The target is Mini-ribonuclease 3 from Thermotoga.

Target sequence: MEKLFRFEAEPEKLPPAVLAYLGDAVLELIFRSRFTGDYRMSVIHERVKEHTSKHGQAWMLENIWNLLDEREQEIVKRAMNSKAAKRHGNDPTYRKSTGFEALIGYLFLKREFDRIEELLRVVMDLESLRKKNPGGSAQE

Starting binder sequence: SGELRRVLRDYAERGPSEPEDLLDAVLSTAEVREMLAEVEAAGVELTEDEKRRFGKFVIAFAIDYVREAQAERERRQ

Structure prediction before any mutation:
């Protein structure tokens, strides 16, 4: 058991692909739980897919970027600049989605579950406002 | 695959029960067990207290939305 504490002691040093893998698992569960109020499984699957897609995650990162502290921004930048993130022709949307997943994986390893909740609630509130004002900018 | 959905909906429809009973039910779902097993297989070691803190986060993030969705459906019916 003691040997594994070293693995988690410096999560910022883990490969971004590992952080993104963990973040993907966390986000899948969280969005499944968020949309479970719909009665049809097909609707739940569609909502979860929207929020775990590269476009959905890139949008979420863009809208929380200024809420991130320096530590969190560095995790995202390192992930966006990784070989794994650039694999798809340096697509900026794919790089941002990898960065968002890596951020969530990092916060999970740090056991900062309240911080994950805080960031995701901001995104959900902004999504609700966007649906009510579809022509507006992402201005609060 | 539908266990988490059923647990959260039952709680939202029937009102409050013992908070620890809901947490235990959520942590026992296949969805939560599978995610935690995947995390542990990747080398992350979670204590029982940390798993319970995560389960509380899952409930907190979901339950208000589940209740809101159900109330909206009842108003439309």
């Amino acid at each position: 058991m003691e040997k594994l504490f070293r693995f988690e002691a410096e999560p910022e040093k883990l490969p971004p692909a590992v952080l993104a893998y963990l973040g993907d698992a966390v986000l899948e569960l969280i969005f499944r739980s968020r949309f479970t109020g719909d009665y049809r499984m097909s609707v739940i699957h569609e909502r979860v897919k929207e929020h775990t897609s590269k476009h959905g995650q890139a949008w979420m990162l863009e809208n929380i970027w200024n809420l991130l502290d320096e530590r969190e921004q560095e995790i995202v930048k390192r992930a966006m600049n990784s070989k794994a993130a650039k694999r798809h022709g340096n697509d900026p949307t794919y790089r941002k989605s990898t960065g968002f997943e890596a951020l969530i994986g990092y916060l999970f390893l740090k056991r900062e579950f309240d911080r994950i909740e805080e960031l995701l609630r901001v995104v959900m509130d902004l999504e609700s406002l966007r649906k009510k004002n579809p022509g507006g900018s992402a201005q609060e | 695959s539908g266990e988490l959905r059923r647990v959260l909906r039952d709680y939202a429809e029937r009102g409050p029960s013992e908070p620890e009973d809901l947490l235990d039910a959520v942590l026992s779902t296949a969805e939560v067990r599978e995610m935690l097993a995947e995390v542990e297989a990747a080398g992350v070691e979670l204590t029982e207290d940390e798993k319970r803190r995560f389960g509380k986060f899952v409930i907190a993030f979901a339950i208000d939305y589940v209740r809101e969705a159900q109330a909206e459906r009842e108003r439309r019916q």

Nothing here was tested at the bench: every structure and every effect on binding is a computed prediction.

## Variant 1

Problem: Is the binder predicted to bind more tightly with V to I at position 32, E to K at 50 and A to S at 60?

Solution: No, far more weakly, and no reliable pose emerges. In the starting design, our first template, E50 forms a salt bridge with target R111. Lysine would put two positive charges together, though the other substitutions may contribute.

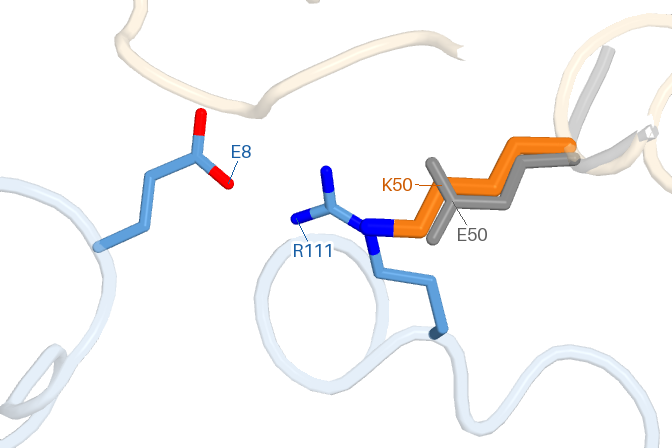
E to K at position 50 near target E8 and R111, overlaid on the template pose, with the old side chain gray, the new one orange and target residues blue. Here and below, any dashes link polar atoms that lie close in one sampled model; the description keeps to bonds found in a majority of the models.

## Variant 2

Problem: How does the prediction classify V to I at position 32, R to E at 53 and A to D at 62?

Solution: Strongly affinity-reducing, with no dependable pose. Binder R53 donates a hydrogen bond to the backbone of target R111, which glutamate cannot do. Aspartate at 62 also puts a charge where alanine rests against target S33. Either could hurt.

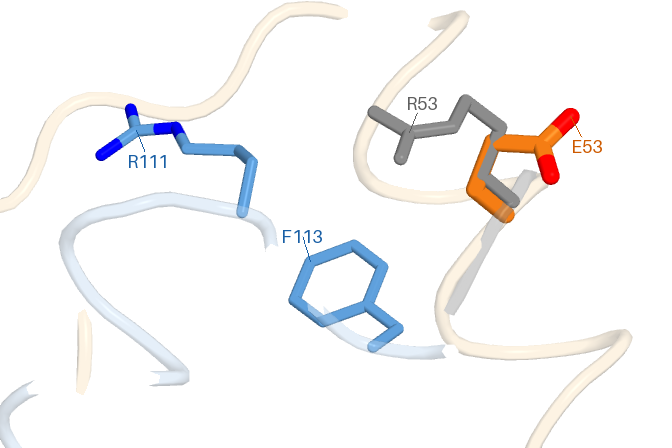
R to E at position 53, overlaid on the template pose beside target R111 and F113.

## Variant 3

Problem: Do F to Y at position 54 and Y to W at 65 make the modelled association less stable?

Solution: Yes, much less, and the binder cannot be placed reliably. Its F54 sits among target L29, F108 and F113, a greasy setting that may not suit a hydroxyl. Tryptophan might also crowd target R34 and M124, which Y65 touches.

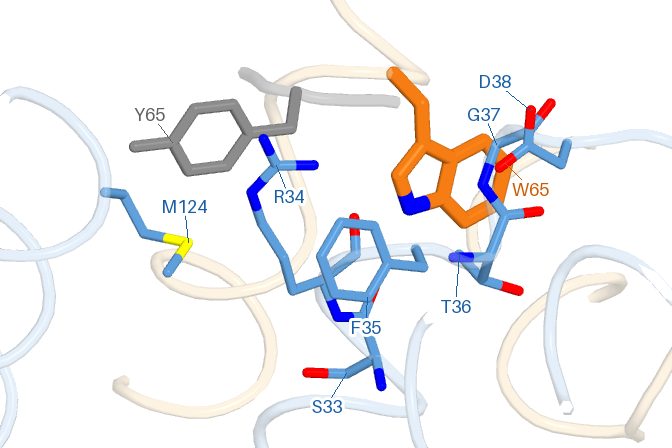
Y to W at position 65, overlaid on the template pose near target R34 and M124.

## Variant 4

Problem: Does L to Y at position 8 make this a weaker binder in the prediction?

Solution: No, a stronger one. Tyrosine keeps leucine's contacts with target S33 and T36 and adds a hydrogen bond to S33, so it appears to suit this small polar patch. Binder V58 also reaches target I30. This variant becomes the template.

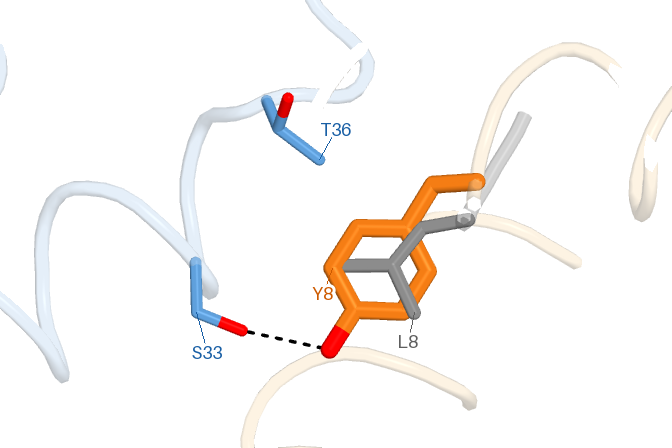
L to Y at position 8, with target S33 and T36.

## Variant 5

Problem: Is tighter binding expected from G to E at position 43, V to A at 44 and F to S at 54?

Solution: No; expected binding is far weaker, with no trustworthy pose. Binder G43 only grazes the target, but V44 meets target F7 and L109, and F54 fills a hydrophobic patch. Shrinking both probably sacrifices too much buried surface.

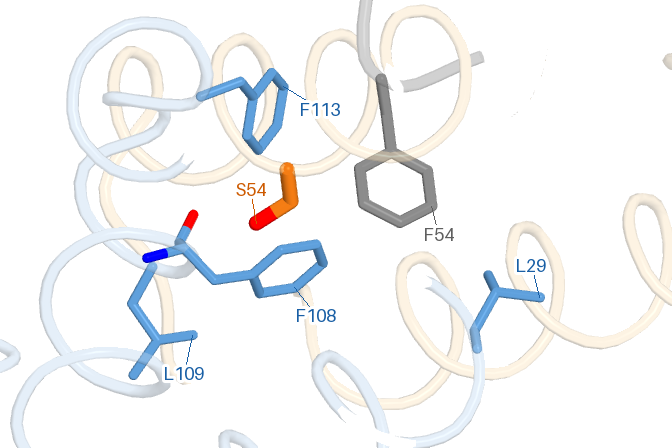
F to S at position 54, overlaid on the template pose among target L29, F108, L109 and F113.

## Variant 6

Problem: Is R to D at position 53 predicted to enhance affinity, reduce it or be neutral?

Solution: It sharply reduces predicted affinity. Aspartate still touches target F113 but loses the hydrogen bond to the target backbone at R111, and binder V58 leaves target I30. This lone substitution suggests that arginine's reach and donor groups matter.

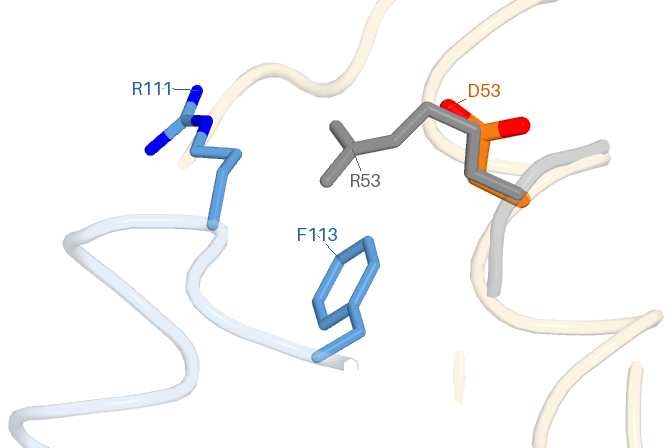
R to D at position 53, with target R111 and F113.

## Variant 7

Problem: Does F to W at position 54 destabilize the computed complex?

Solution: Yes, greatly. Tryptophan keeps target L29, F108 and F113 and adds V26 and I30, while binder Y65 gains a hydrogen bond. However, binder E38 loses target Y21, and V58 loses I30. The larger ring may disturb the surrounding fit.

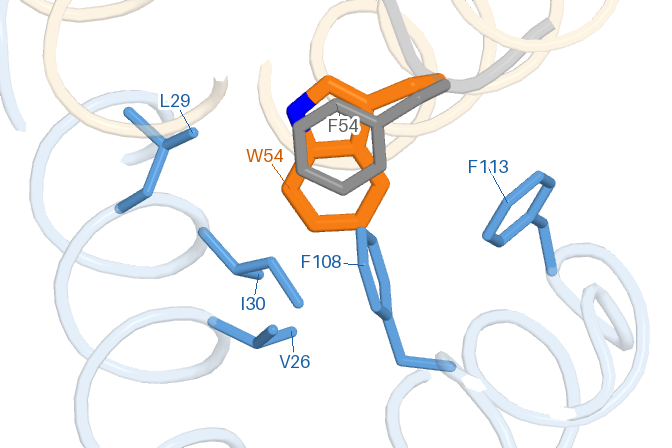
F to W at position 54, among target V26, L29, I30, F108 and F113.

## Variant 8

Problem: Do R to M at position 5, E to K at 45 and R to I at 53 weaken predicted binding?

Solution: Yes, severely, leaving no credible pose. Binder R5 hydrogen-bonds to the target backbone at D38 and Y39, as R53 does at R111, and neither hydrophobic replacement can do that. Binder E45 bonds through its own backbone, so lysine's effect is less clear.

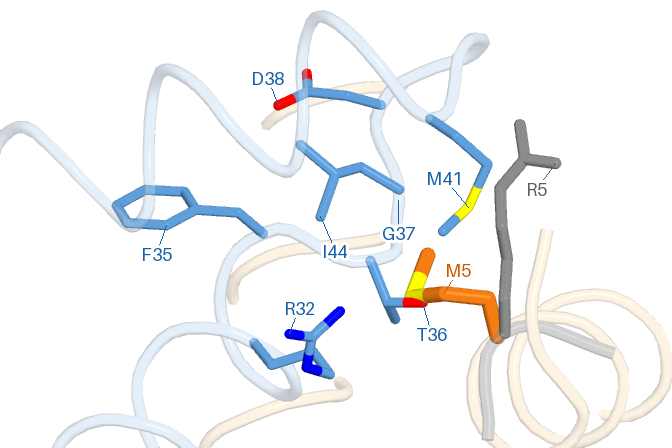
R to M at position 5, overlaid on the template pose near target D38, M41 and I44.

## Variant 9

Problem: With R to E at position 5 and F to D at 61, does the modelled binder hold on more tightly?

Solution: No, far less tightly, and its placement is unreliable. Binder F61 nestles among target I30, F31, L120 and M124, where burying a carboxylate should be costly. Glutamate also cannot replace the hydrogen bonds donated by binder R5.

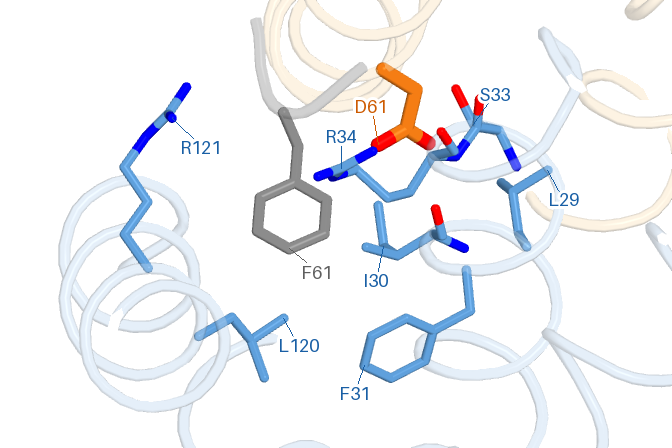
F to D at position 61, overlaid on the template pose near target I30, F31 and L120.

## Variant 10

Problem: How should E to D at position 31 with E to W at 38 be classified?

Solution: Affinity-enhancing, by prediction. Binder E31 only brushes target L29, whereas D31 forms a salt bridge with target R32. W38 trades a hydrogen bond to target Y21 for nonpolar contact with Y21, L22 and A25. Binder D64 also pairs with target R34. Either substitution could be responsible, and both enter the template.

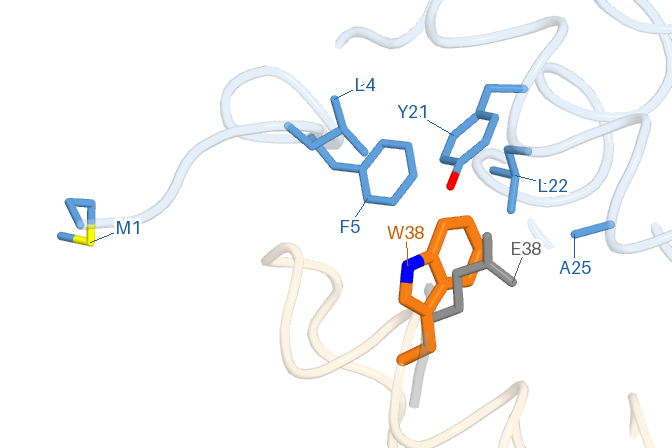
E to W at position 38, with target Y21, L22 and A25.

## Variant 11

Problem: Do Y to L at position 8 and D to E at 31 make the predicted association less stable?

Solution: Yes, much less. The hydrogen bond to target S33 and the salt bridge to target R32 both disappear. Binder W38 remains but loses target A25, and it appears unable to sustain the gain alone.

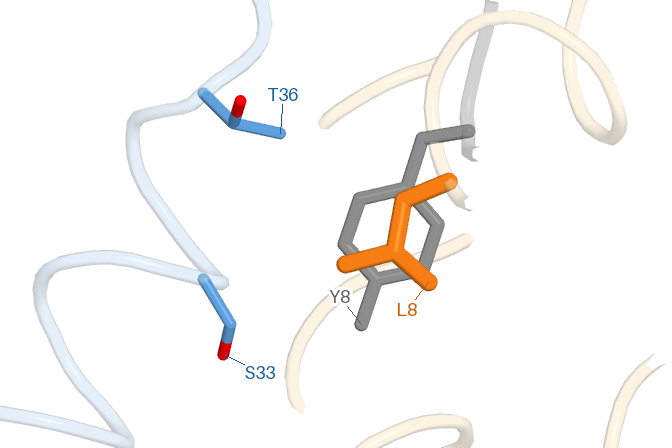
Y to L at position 8, with target S33 and T36.

## Variant 12

Problem: Do Y to L at position 8, D to E at 31 and T to S at 47 yield a weaker binder?

Solution: Yes, a far weaker one in the prediction. The same two polar contacts vanish, along with binder D64's salt bridges to target R34 and R121. Position 47 makes no lasting target contact as either residue, and serine brings no rescue.

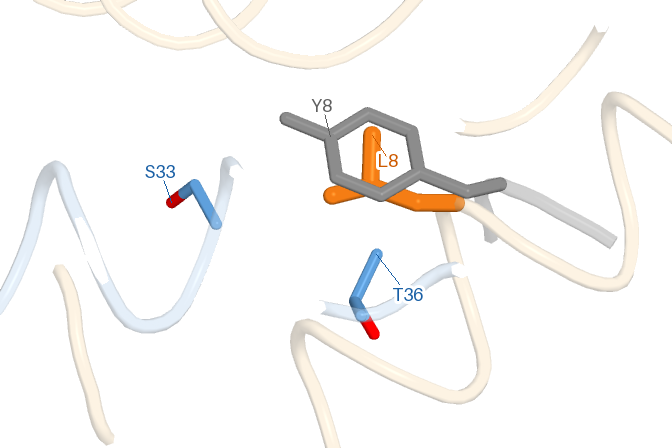
Y to L at position 8 in this variant, beside target S33 and T36.

## Variant 13

Problem: Does E to A at position 50 tighten computed binding?

Solution: No; it becomes far weaker, with no dependable pose. Alanine removes the salt bridge and packing against target R111 without adding repulsion. Losing that pairing therefore seems enough, which also fits the lysine variant.

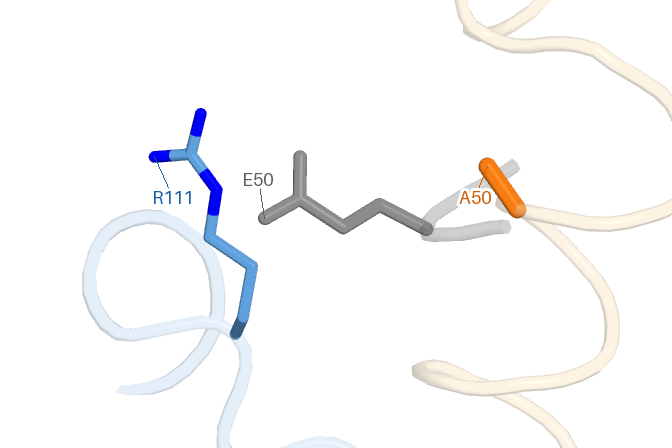
E to A at position 50, overlaid on the template pose beside target R111.

## Variant 14

Problem: Which predicted class fits W to E at position 38, T to S at 47 and I to V at 59?

Solution: Affinity-enhancing, and all three join the template. E38 gives up tryptophan's packing and only skims target A25, while positions 47 and 59 make no sustained target contact before or after. Binder R9 gains a hydrogen bond to the backbone of target G37, and L4 reaches target T36, but D31 loses its salt bridge and Y8 its packing against target S33. These contacts do not clearly explain the gain.

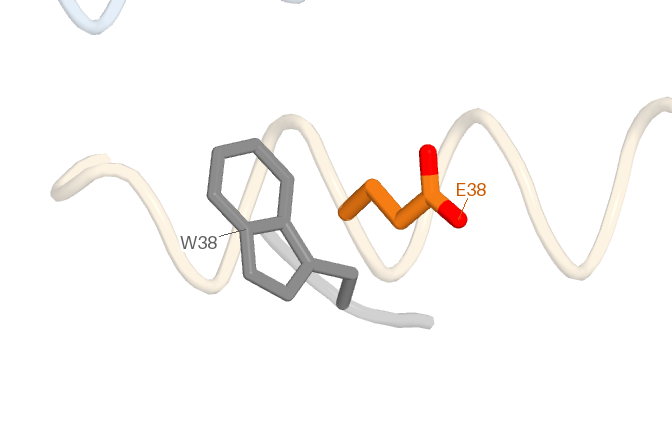
W to E at position 38, with the old binder overlaid on the new pose and no target residue close enough to draw.

## Variant 15

Problem: Do F to L at position 54 and Y to F at 65 destabilize the modelled association?

Solution: Yes, greatly, and the pose shifts. L54 retains only target F108, losing L29, I30 and F113. F65 lacks the hydroxyl that bonds to target D38 and moves to target T36 and G37. Either loss could unseat the binder.

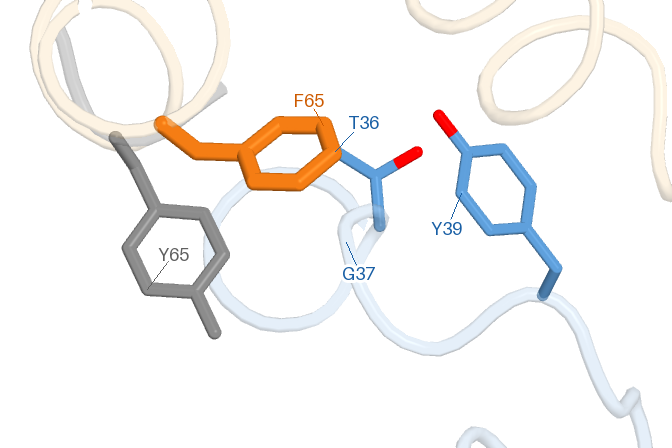
Y to F at position 65 near target T36, G37 and Y39, with the old binder overlaid on the new pose.

## Variant 16

Problem: Is a weaker binder expected from E to K at position 50, F to L at 57 and Y to F at 65?

Solution: Yes, a much weaker expected binder, without a reliable pose. The substitutions remove the partners of target R111 and D38 and shrink the side chain lying against target I30, I116 and E117. Given the alanine result, position 50 alone might account for this.

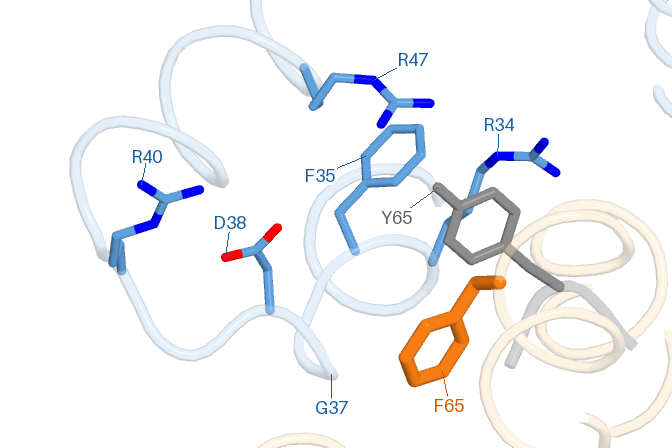
Y to F at position 65, near target R34, F35 and D38.

## Variant 17

Problem: Do L to F at position 4, A to V at 62 and V to Q at 66 give tighter predicted binding?

Solution: No, far weaker. F4 keeps target S33 but loses T36, V62 moves from target R34 to S33, and Q66 hardly reaches target G37. Binder R5 and R9 lose hydrogen bonds to the target backbone at D38 and G37, despite new bonds to target Y39. The added bulk may fit poorly here.

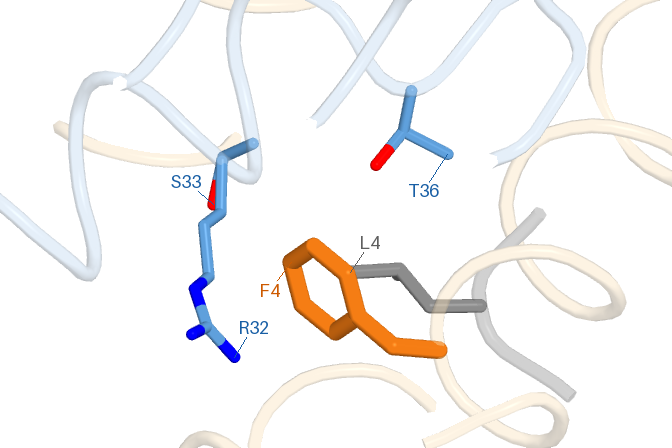
L to F at position 4, with target R32, S33 and T36.

## What this target wants

The best design is variant 14, predicted to bind far better than the start. It carries L to Y at position 8, E to D at 31, T to S at 47 and I to V at 59.

Final binder sequence: SGELRRVYRDYAERGPSEPEDLLDAVLSTADVREMLAEVEAAGVELSEDEKRRFGKFVVAFAIDYVREAQAERERRQ

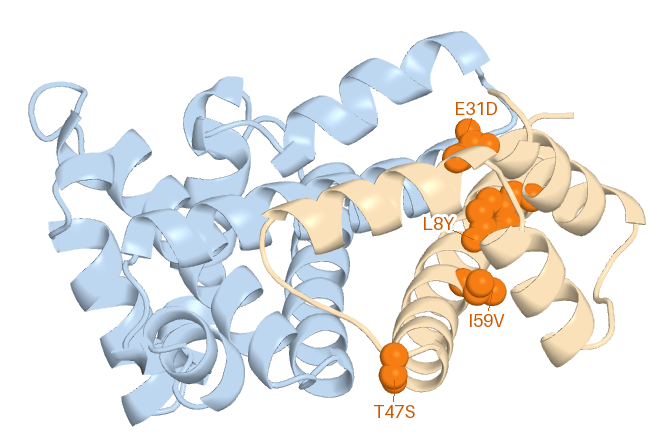
The final complex, with the target pale blue, the binder pale orange and side chains that differ from the start as orange spheres.

The predictions favor phenylalanines at binder positions 54, 57 and 61, covering the target's hydrophobic face around L29, I30, F108, F113 and L120. Around them, they favor an acid at binder position 50 for target R111, and arginines at 5 and 53 to bond with the target backbone. They also favor tyrosine at binder position 8 against target T36, and at 65 for target D38. The evidence is firmest at 8, 50, 53 and 54, where substitutions were tried alone.

The predictions argue against removing or reversing the charges at binder positions 50 and 53, and against enlarging F54, even though that adds contacts there. More tentatively, they disfavor shrinking the phenylalanines, burying charge among them, or adding bulk at binder positions 4, 62 and 66.